Researcher: The target is an MmcQ-like protein from the Bacteroidota/Chlorobiota group: MTLEDLRRFALSLPDTSEDMPFGPDILALRLHGKIFMLINLDVMPLRINLKCNPTRAVELRALYPQVTPGWHMNKKHWNSVTELELLPRGLVRSLICHSYNCVLSSLPMKERKSLYPVEESYTGGKSW

The starting minibinder is: PTELEYRLGISTPPERRAQFEKYLGGIERWLDEAIKNGTLTPAVAKDIINLAESVLDMLPEEFQDPIKEVIKELREIKSKL

Structure prediction before any mutation:
Amino acid sequence: MTLEDLRRFALSLPDTSEDMPFGPDILALRLHGKIFMLINLDVMPLRINLKCNPTRAVELRALYPQVTPGWHMNKKHWNSVTELELLPRGLVRSLICHSYNCVLSSLPMKERKSLYPVEESYTGGKSW
Amino acid sequence: PTELEYRLGISTPPERRAQFEKYLGGIERWLDEAIKNGTLTPAVAKDIINLAESVLDMLPEEFQDPIKEVIKELREIKSKL
């Protein structure tokens, strides 16, 4: 996935926006003001940060060298992902959806009342 | 840097320090500009709080205190608006 592919997919999810609150080198994708994806623009290959269920995060890091802890040692819920072209088809999209859902579940009930979790559609070659 | 050096704050990897400085700097810039321009409304304060809470969620505990203080200040300001 290219930068434009990442942007377009993330912005297709309900109630999302993008901005650069940390300067020109980091693109932030937000749901109701909360970050669900950061894209580091000053590195090649691209590096993204995504929120993840802690059990799934450990599994992904064990399976894929491209997936590492967001801050090494102390973040169970955030992964850093790079070399996206080396990951299975659809996995990156499913991880973006998973992060969106993690952030949605963290919102106060008032703020999420019209939103439902999005489909995280990755089963490695099944009907997805 | 070793695990011990990291935990004690003696040696923070340059990448992590730079990321922390970008996050804190971004939050502080938004707050400072809103105060300077007289645009710190309850809605703007909430938006800055939302950003800061996302950053807090991403940072290890040892980096969290400066962000927590900004959130505390913003909540106090917001309560007076």

All structures and binding effects here are computed, not measured.

What does R16->Y + E53->Y do to the binder?

Modeller: It is expected to hurt. In helix 2, R16 lies against target W71 and H72, while tyrosine keeps only H72. In helix 3, E53 forms a salt bridge with target K34, which an uncharged tyrosine cannot replace. Either loss could be responsible.

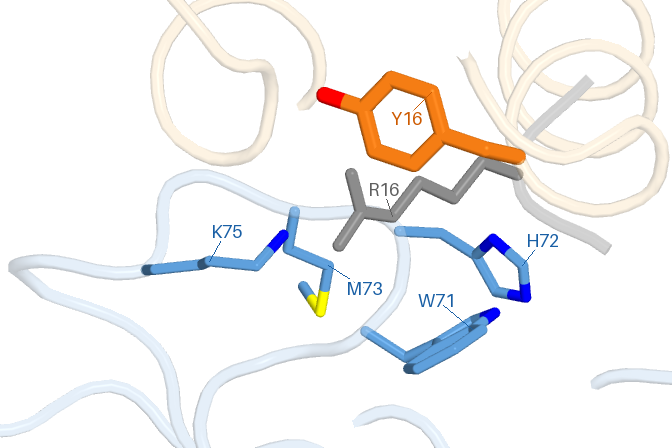
R16->Y near target W71 and H72, with the old side chain gray, the new one orange and target residues blue. Dashes in these pictures mark polar contacts in a single prediction; the discussion ignores those that don't recur across predictions.

Researcher: What about L59->K + P60->V, in the loop after helix 3?

Modeller: Computed binding goes down. Both original residues rest on target W71. Valine stays there, but lysine moves to target H72. Less nonpolar cover for the tryptophan, or a looser loop without proline, may be the cost.

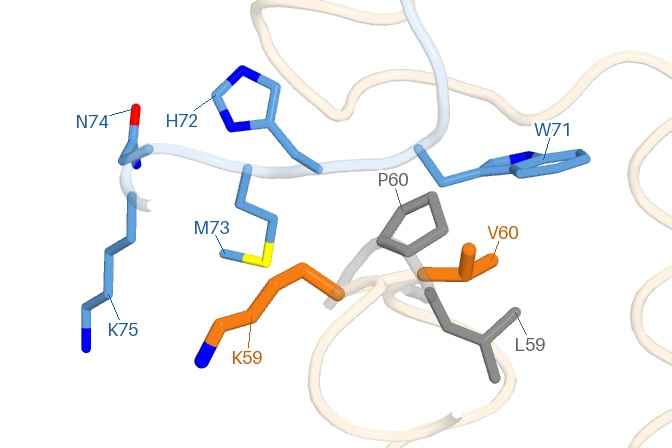
L59->K + P60->V beside target W71, H72 and M73.

Researcher: And G26->V + E62->D?

Modeller: This is a much poorer predicted binder. G26 in helix 2 only grazes target P21 and F22, and valine presses against F22. Position 62 makes no lasting contact either way. Valine might crowd a close approach, but the contacts don't establish that.

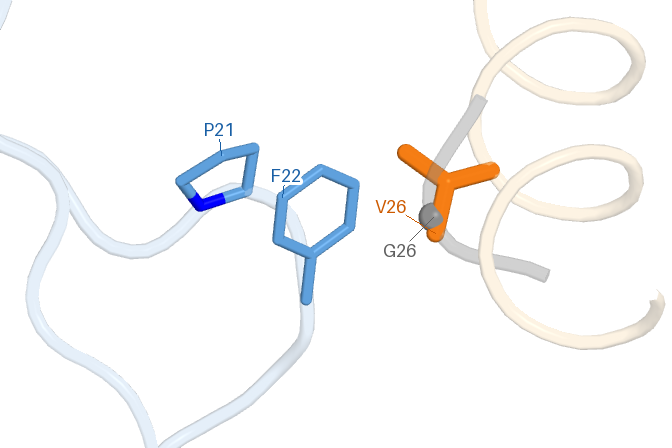
G26->V next to target P21 and F22.

Researcher: What happens with E5->A in helix 1?

Modeller: The modelled interaction gets stronger, and this becomes the parent sequence. Neither side chain holds the target, so the effect appears indirect, perhaps through alanine's preference for helices. The binder shifts, bringing its Y6 against target R47 and W71 and letting its G9 backbone hydrogen-bond to target K75.

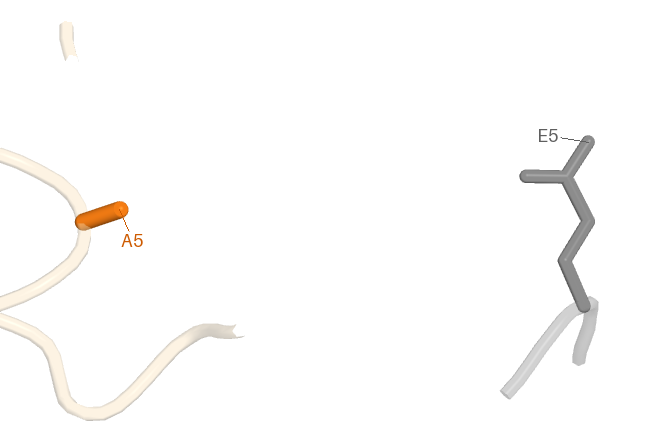
E5->A, with the old binder laid onto the new pose and no target residue close enough to draw.

Researcher: How does E15->S + L59->M fare?

Modeller: It is expected to be a weaker binder. E15 in helix 2 leans on target H72, whereas the shorter serine just brushes W71. Position 59 remains peripheral. The binder also loses Y6's contact with target W71 and the backbone hydrogen bonds from G9 and I10, which may matter more.

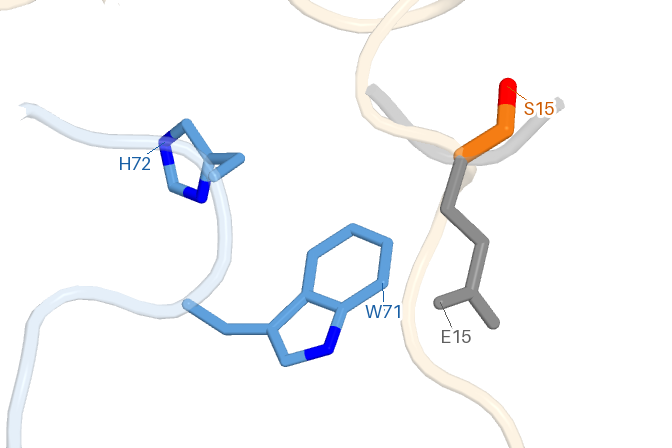
E15->S near target W71 and H72.

Researcher: And L8->Y + K46->E?

Modeller: Computed binding drops. L8 in helix 1 hardly reaches the target, while tyrosine meets target T68 and hydrogen-bonds to the P65 backbone. In helix 3, however, K46's salt bridge with target E111 gives way to neighbouring negative charges. That repulsion, along with lost binder Y6 and G9 contacts, plausibly outweighs the gain.

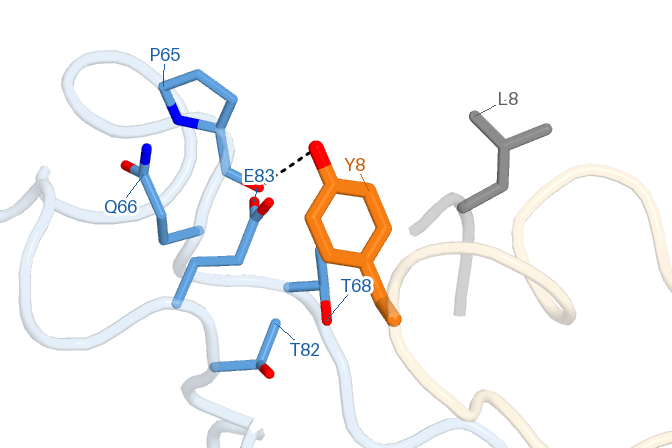
L8->Y near target P65 and T68, with the old binder laid onto the new pose.

Researcher: What do you make of R29->I + M58->Y?

Modeller: The modelled interaction gets far weaker, with no reliable placement of the binder. In the parent sequence, R29 in helix 2 hydrogen-bonds to the target's P21 backbone, and M58 in helix 3 nestles among target F22, I35, L38, M73 and W78. Isoleucine cannot donate that bond, and a rigid tyrosine may not fit where flexible methionine does.

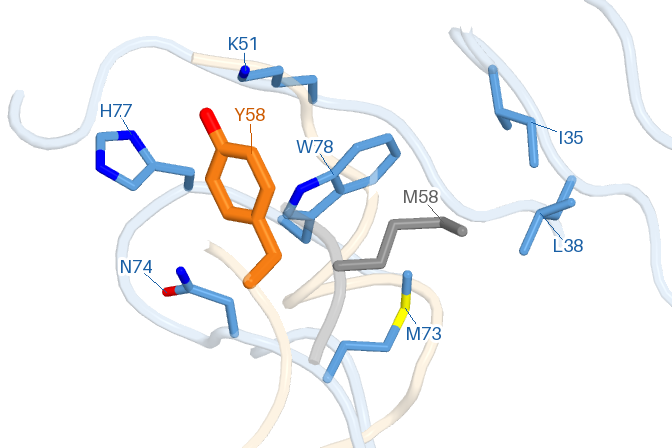
M58->Y laid onto the earlier design's pose, among target I35, L38, M73 and W78.

Researcher: What about M58->E alone?

Modeller: That is expected to hurt badly, and the binder's position is again uncertain. Glutamate would bury a charge in the greasy patch that methionine fills. This single change suggests that position 58 is a hydrophobic anchor.

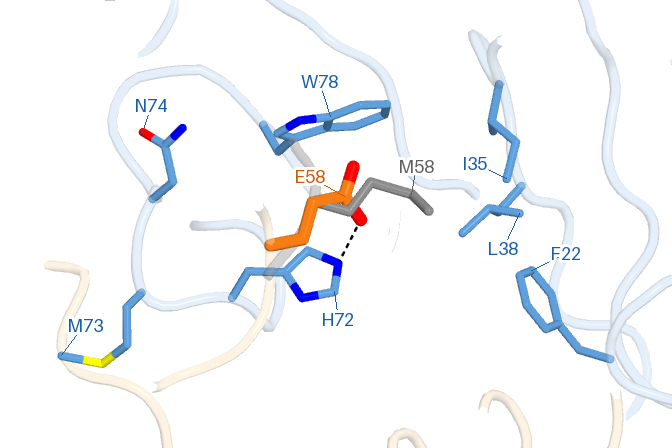
M58->E among target F22, I35, L38 and W78.

Researcher: And Y6->L + L51->M?

Modeller: Computed binding falls sharply. Leucine at 6 gives up tyrosine's contacts with target R47 and W71, while methionine at 51, in helix 3, still meets target P21 and F22. The binder shifts and its G9 to S11 loop lets go. The missing aromatic ring is a plausible cause, though the changes aren't separated.

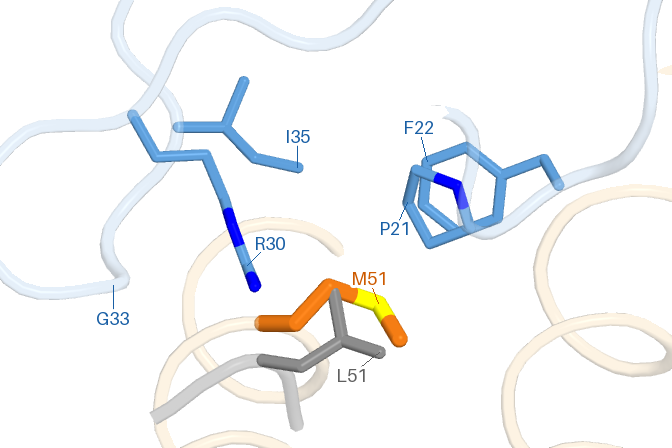
L51->M beside target P21, F22 and I35.

Researcher: What does K22->R + L51->A do?

Modeller: It is expected to be a far weaker binder, and no dependable bound arrangement emerges. K22 in helix 2 lies along target F22 and I26, and L51 covers P21 and F22. Alanine probably leaves a gap there, and arginine's broader tip could also fit poorly.

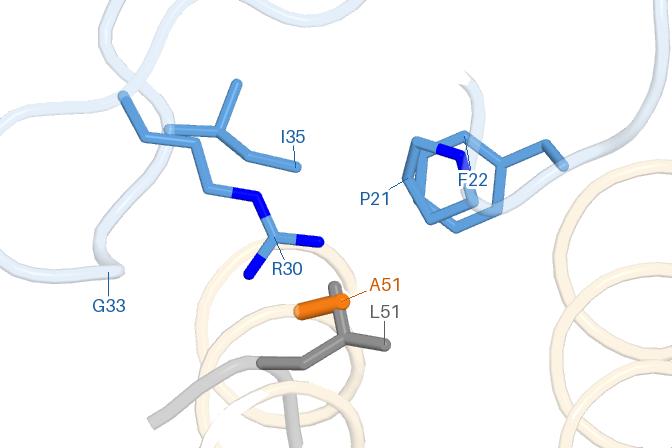
L51->A beside target P21, F22 and I35.

Researcher: And D57->V, in helix 3?

Modeller: The modelled interaction weakens greatly, leaving the docking uncertain. D57 forms a salt bridge with target K51 and hydrogen-bonds to target W78. Valine's side chain can do neither, so this spot seems to need a polar, preferably acidic, partner.

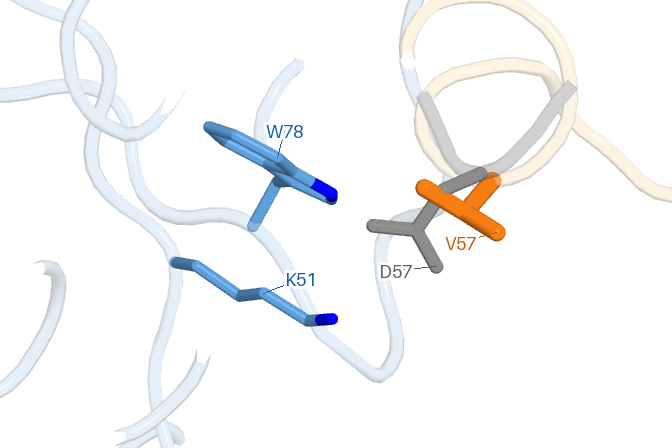
D57->V facing target K51 and W78.

Researcher: How about E15->K + P60->K?

Modeller: This is a poorer predicted binder. Position 15 moves from target H72 to W71. P60 sits against target H72 and M73, and lysine adds backbone hydrogen bonds nearby but brings positive charge close to target K75. That repulsion and the loss of binder Y6 and G9 contacts may cancel the benefit.

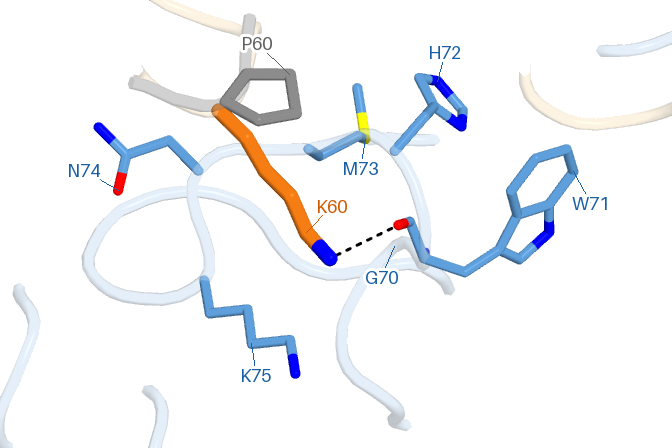
P60->K near target W71, H72, M73 and K75.

Researcher: And K46->F + P60->N?

Modeller: Computed binding goes down steeply. Phenylalanine touches target E111 but cannot pair with its charge as lysine does. Asparagine keeps proline's neighbours and gains hydrogen bonds to the target's H72 and M73 backbone, yet binder Y6 and G9 again lose their contacts. Either change could contribute.

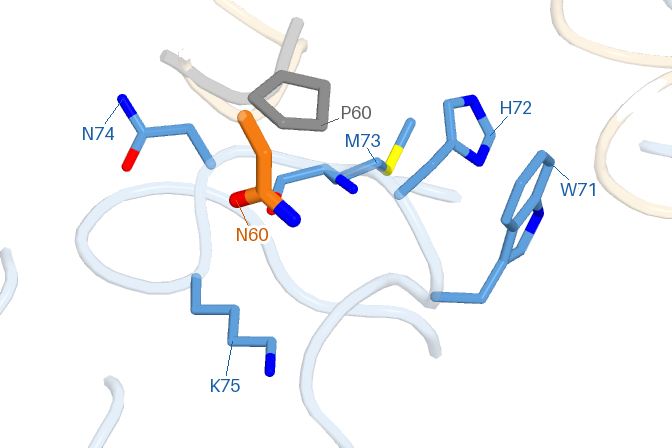
P60->N beside target H72 and M73.

Researcher: What does R29->L do by itself?

Modeller: It is expected to hurt a great deal. Arginine's hydrogen bond to the target's P21 backbone disappears, and leucine finds no lasting partner. Binder G9 and S11 also lose contacts. A long, polar side chain appears to suit this position.

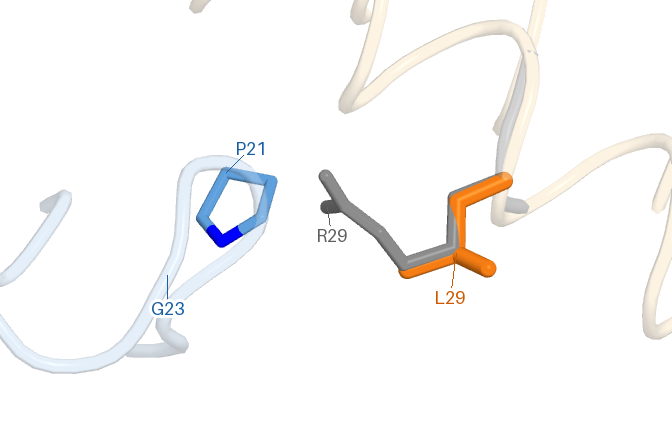
R29->L near target P21 and G23.

Researcher: And E15->A + Q64->Y?

Modeller: Computed binding is essentially unchanged, so the parent sequence stays. Alanine largely withdraws from target H72, and position 64 in helix 4 only skims target N74 either way. Binder Y6 gains a hydrogen bond to target R47 while R29 loses its bond to P21, so that bond alone may not explain arginine's value.

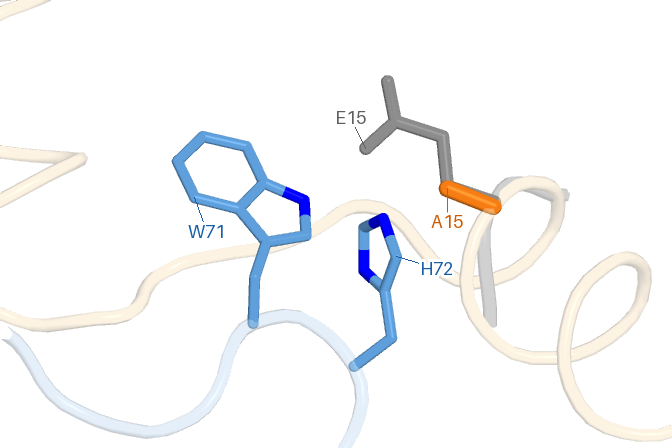
E15->A near target W71 and H72.

Researcher: What about W30->R + L59->S?

Modeller: The pair is expected to help, and it becomes the parent sequence. W30 in helix 2 scarcely touches the target. Arginine forms a salt bridge with target D19 and lies against P21, despite the target's own R30 nearby, which now pairs with binder D47. Position 59 stays marginal, so the new charge pairs are the likelier explanation.

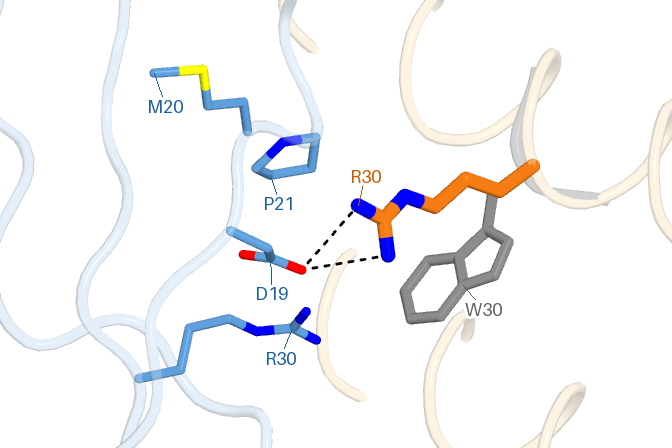
W30->R near target D19, P21 and R30.

Researcher: And Q19->M + S59->L?

Modeller: This is a better predicted binder and is carried forward as the parent sequence. Q19 in helix 2 touches target H72, whereas methionine spans W71 and H72, a reasonable match of nonpolar chain to aromatic rings. The restored leucine makes only glancing contact. Binder R7 also pairs with target E83, and S11 hydrogen-bonds to the W71 backbone, although D57 loses some hydrogen bonding.

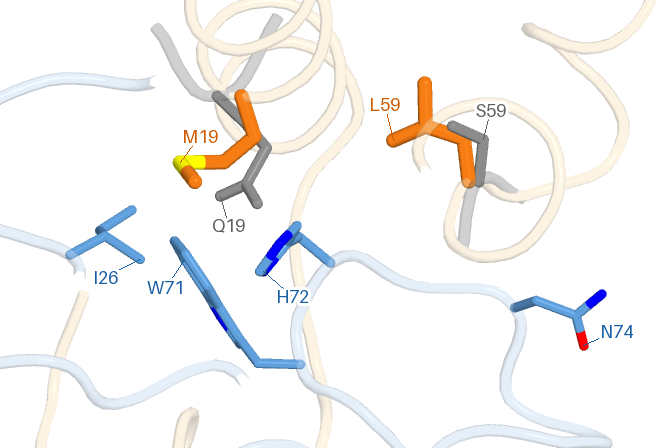
Q19->M + S59->L around target W71, H72 and N74.

Researcher: What happens with Y23->L + R30->L?

Modeller: The modelled interaction gets weaker. Binder Y23 in helix 2 touches target F22 and H72 and hydrogen-bonds to the histidine, while leucine keeps only F22. Leucine at 30 retains target P21 but forfeits the D19 salt bridge. Both remove polar links, and either may account for the decline.

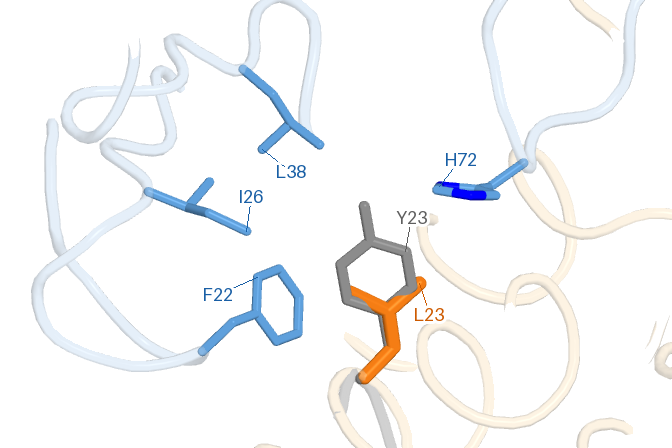
Y23->L among target F22, L38 and H72.

Researcher: And N50->S, in helix 3?

Modeller: Computed binding stays about level, and the change is not kept. Serine lacks asparagine's hydrogen bond to the target's H32 backbone but still sits against G33 and K34, while binder L51 gains contact with target R30. That hydrogen bond seems dispensable.

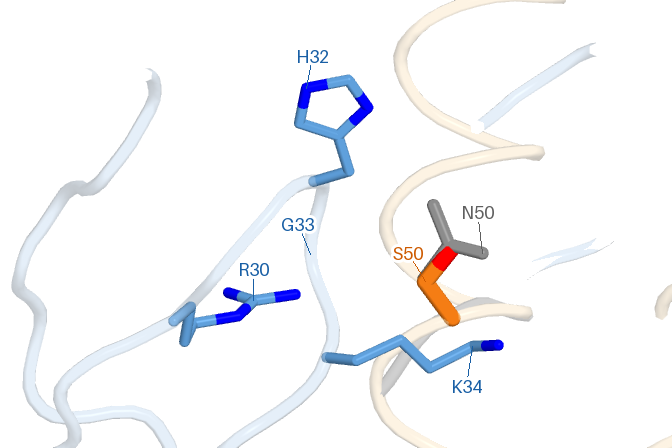
N50->S beside target H32, G33 and K34.

Researcher: Which design comes out best overall?

Modeller: The one carrying E5->A + Q19->M + W30->R, with leucine back at 59. It is expected to be a far stronger binder than the start, and its interface is modelled with confidence: PTELAYRLGISTPPERRAMFEKYLGGIERRLDEAIKNGTLTPAVAKDIINLAESVLDMLPEEFQDPIKEVIKELREIKSKL

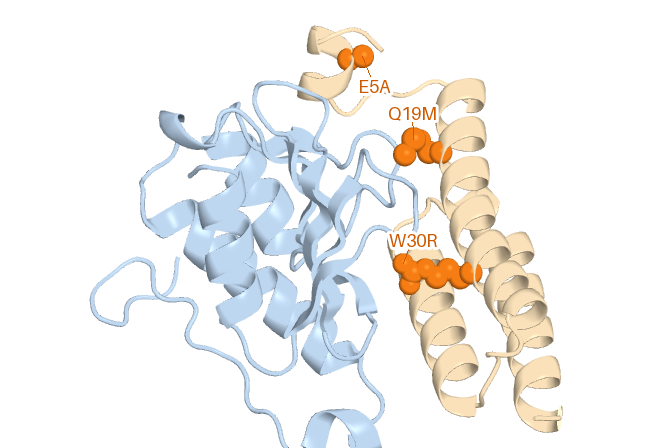
The final complex, with the target pale blue, the binder pale orange and side chains that differ from the start as orange spheres.

Researcher: So what does this target want from a binder?

Modeller: The predictions favor a nonpolar centre surrounded by matched polar groups. Binder M58 fills the patch at target I35, L38, M73 and W78, while L51 covers P21 and F22. Around target W71 and H72, they favor tyrosines at binder positions 6 and 23 and methionine at 19, with alanine at 5 helping indirectly.

Among polar contacts, single changes support aspartate at binder 57, facing target K51, and arginine at 29, near the target's P21 backbone. Paired changes also point to binder R30 opposite target D19, K46 opposite E111 and E53 opposite K34. Binder positions 50 and 64 look more tolerant.

The predictions argue against a charge at 58, nonpolar replacements at 29 or 57, and an acid facing target E111. With less certainty, they discourage a bulky ring at 58, shrinking L51, enlarging G26 or replacing P60. New local contacts tend not to pay off when the binder's Y6 and the loop following it lose their hold.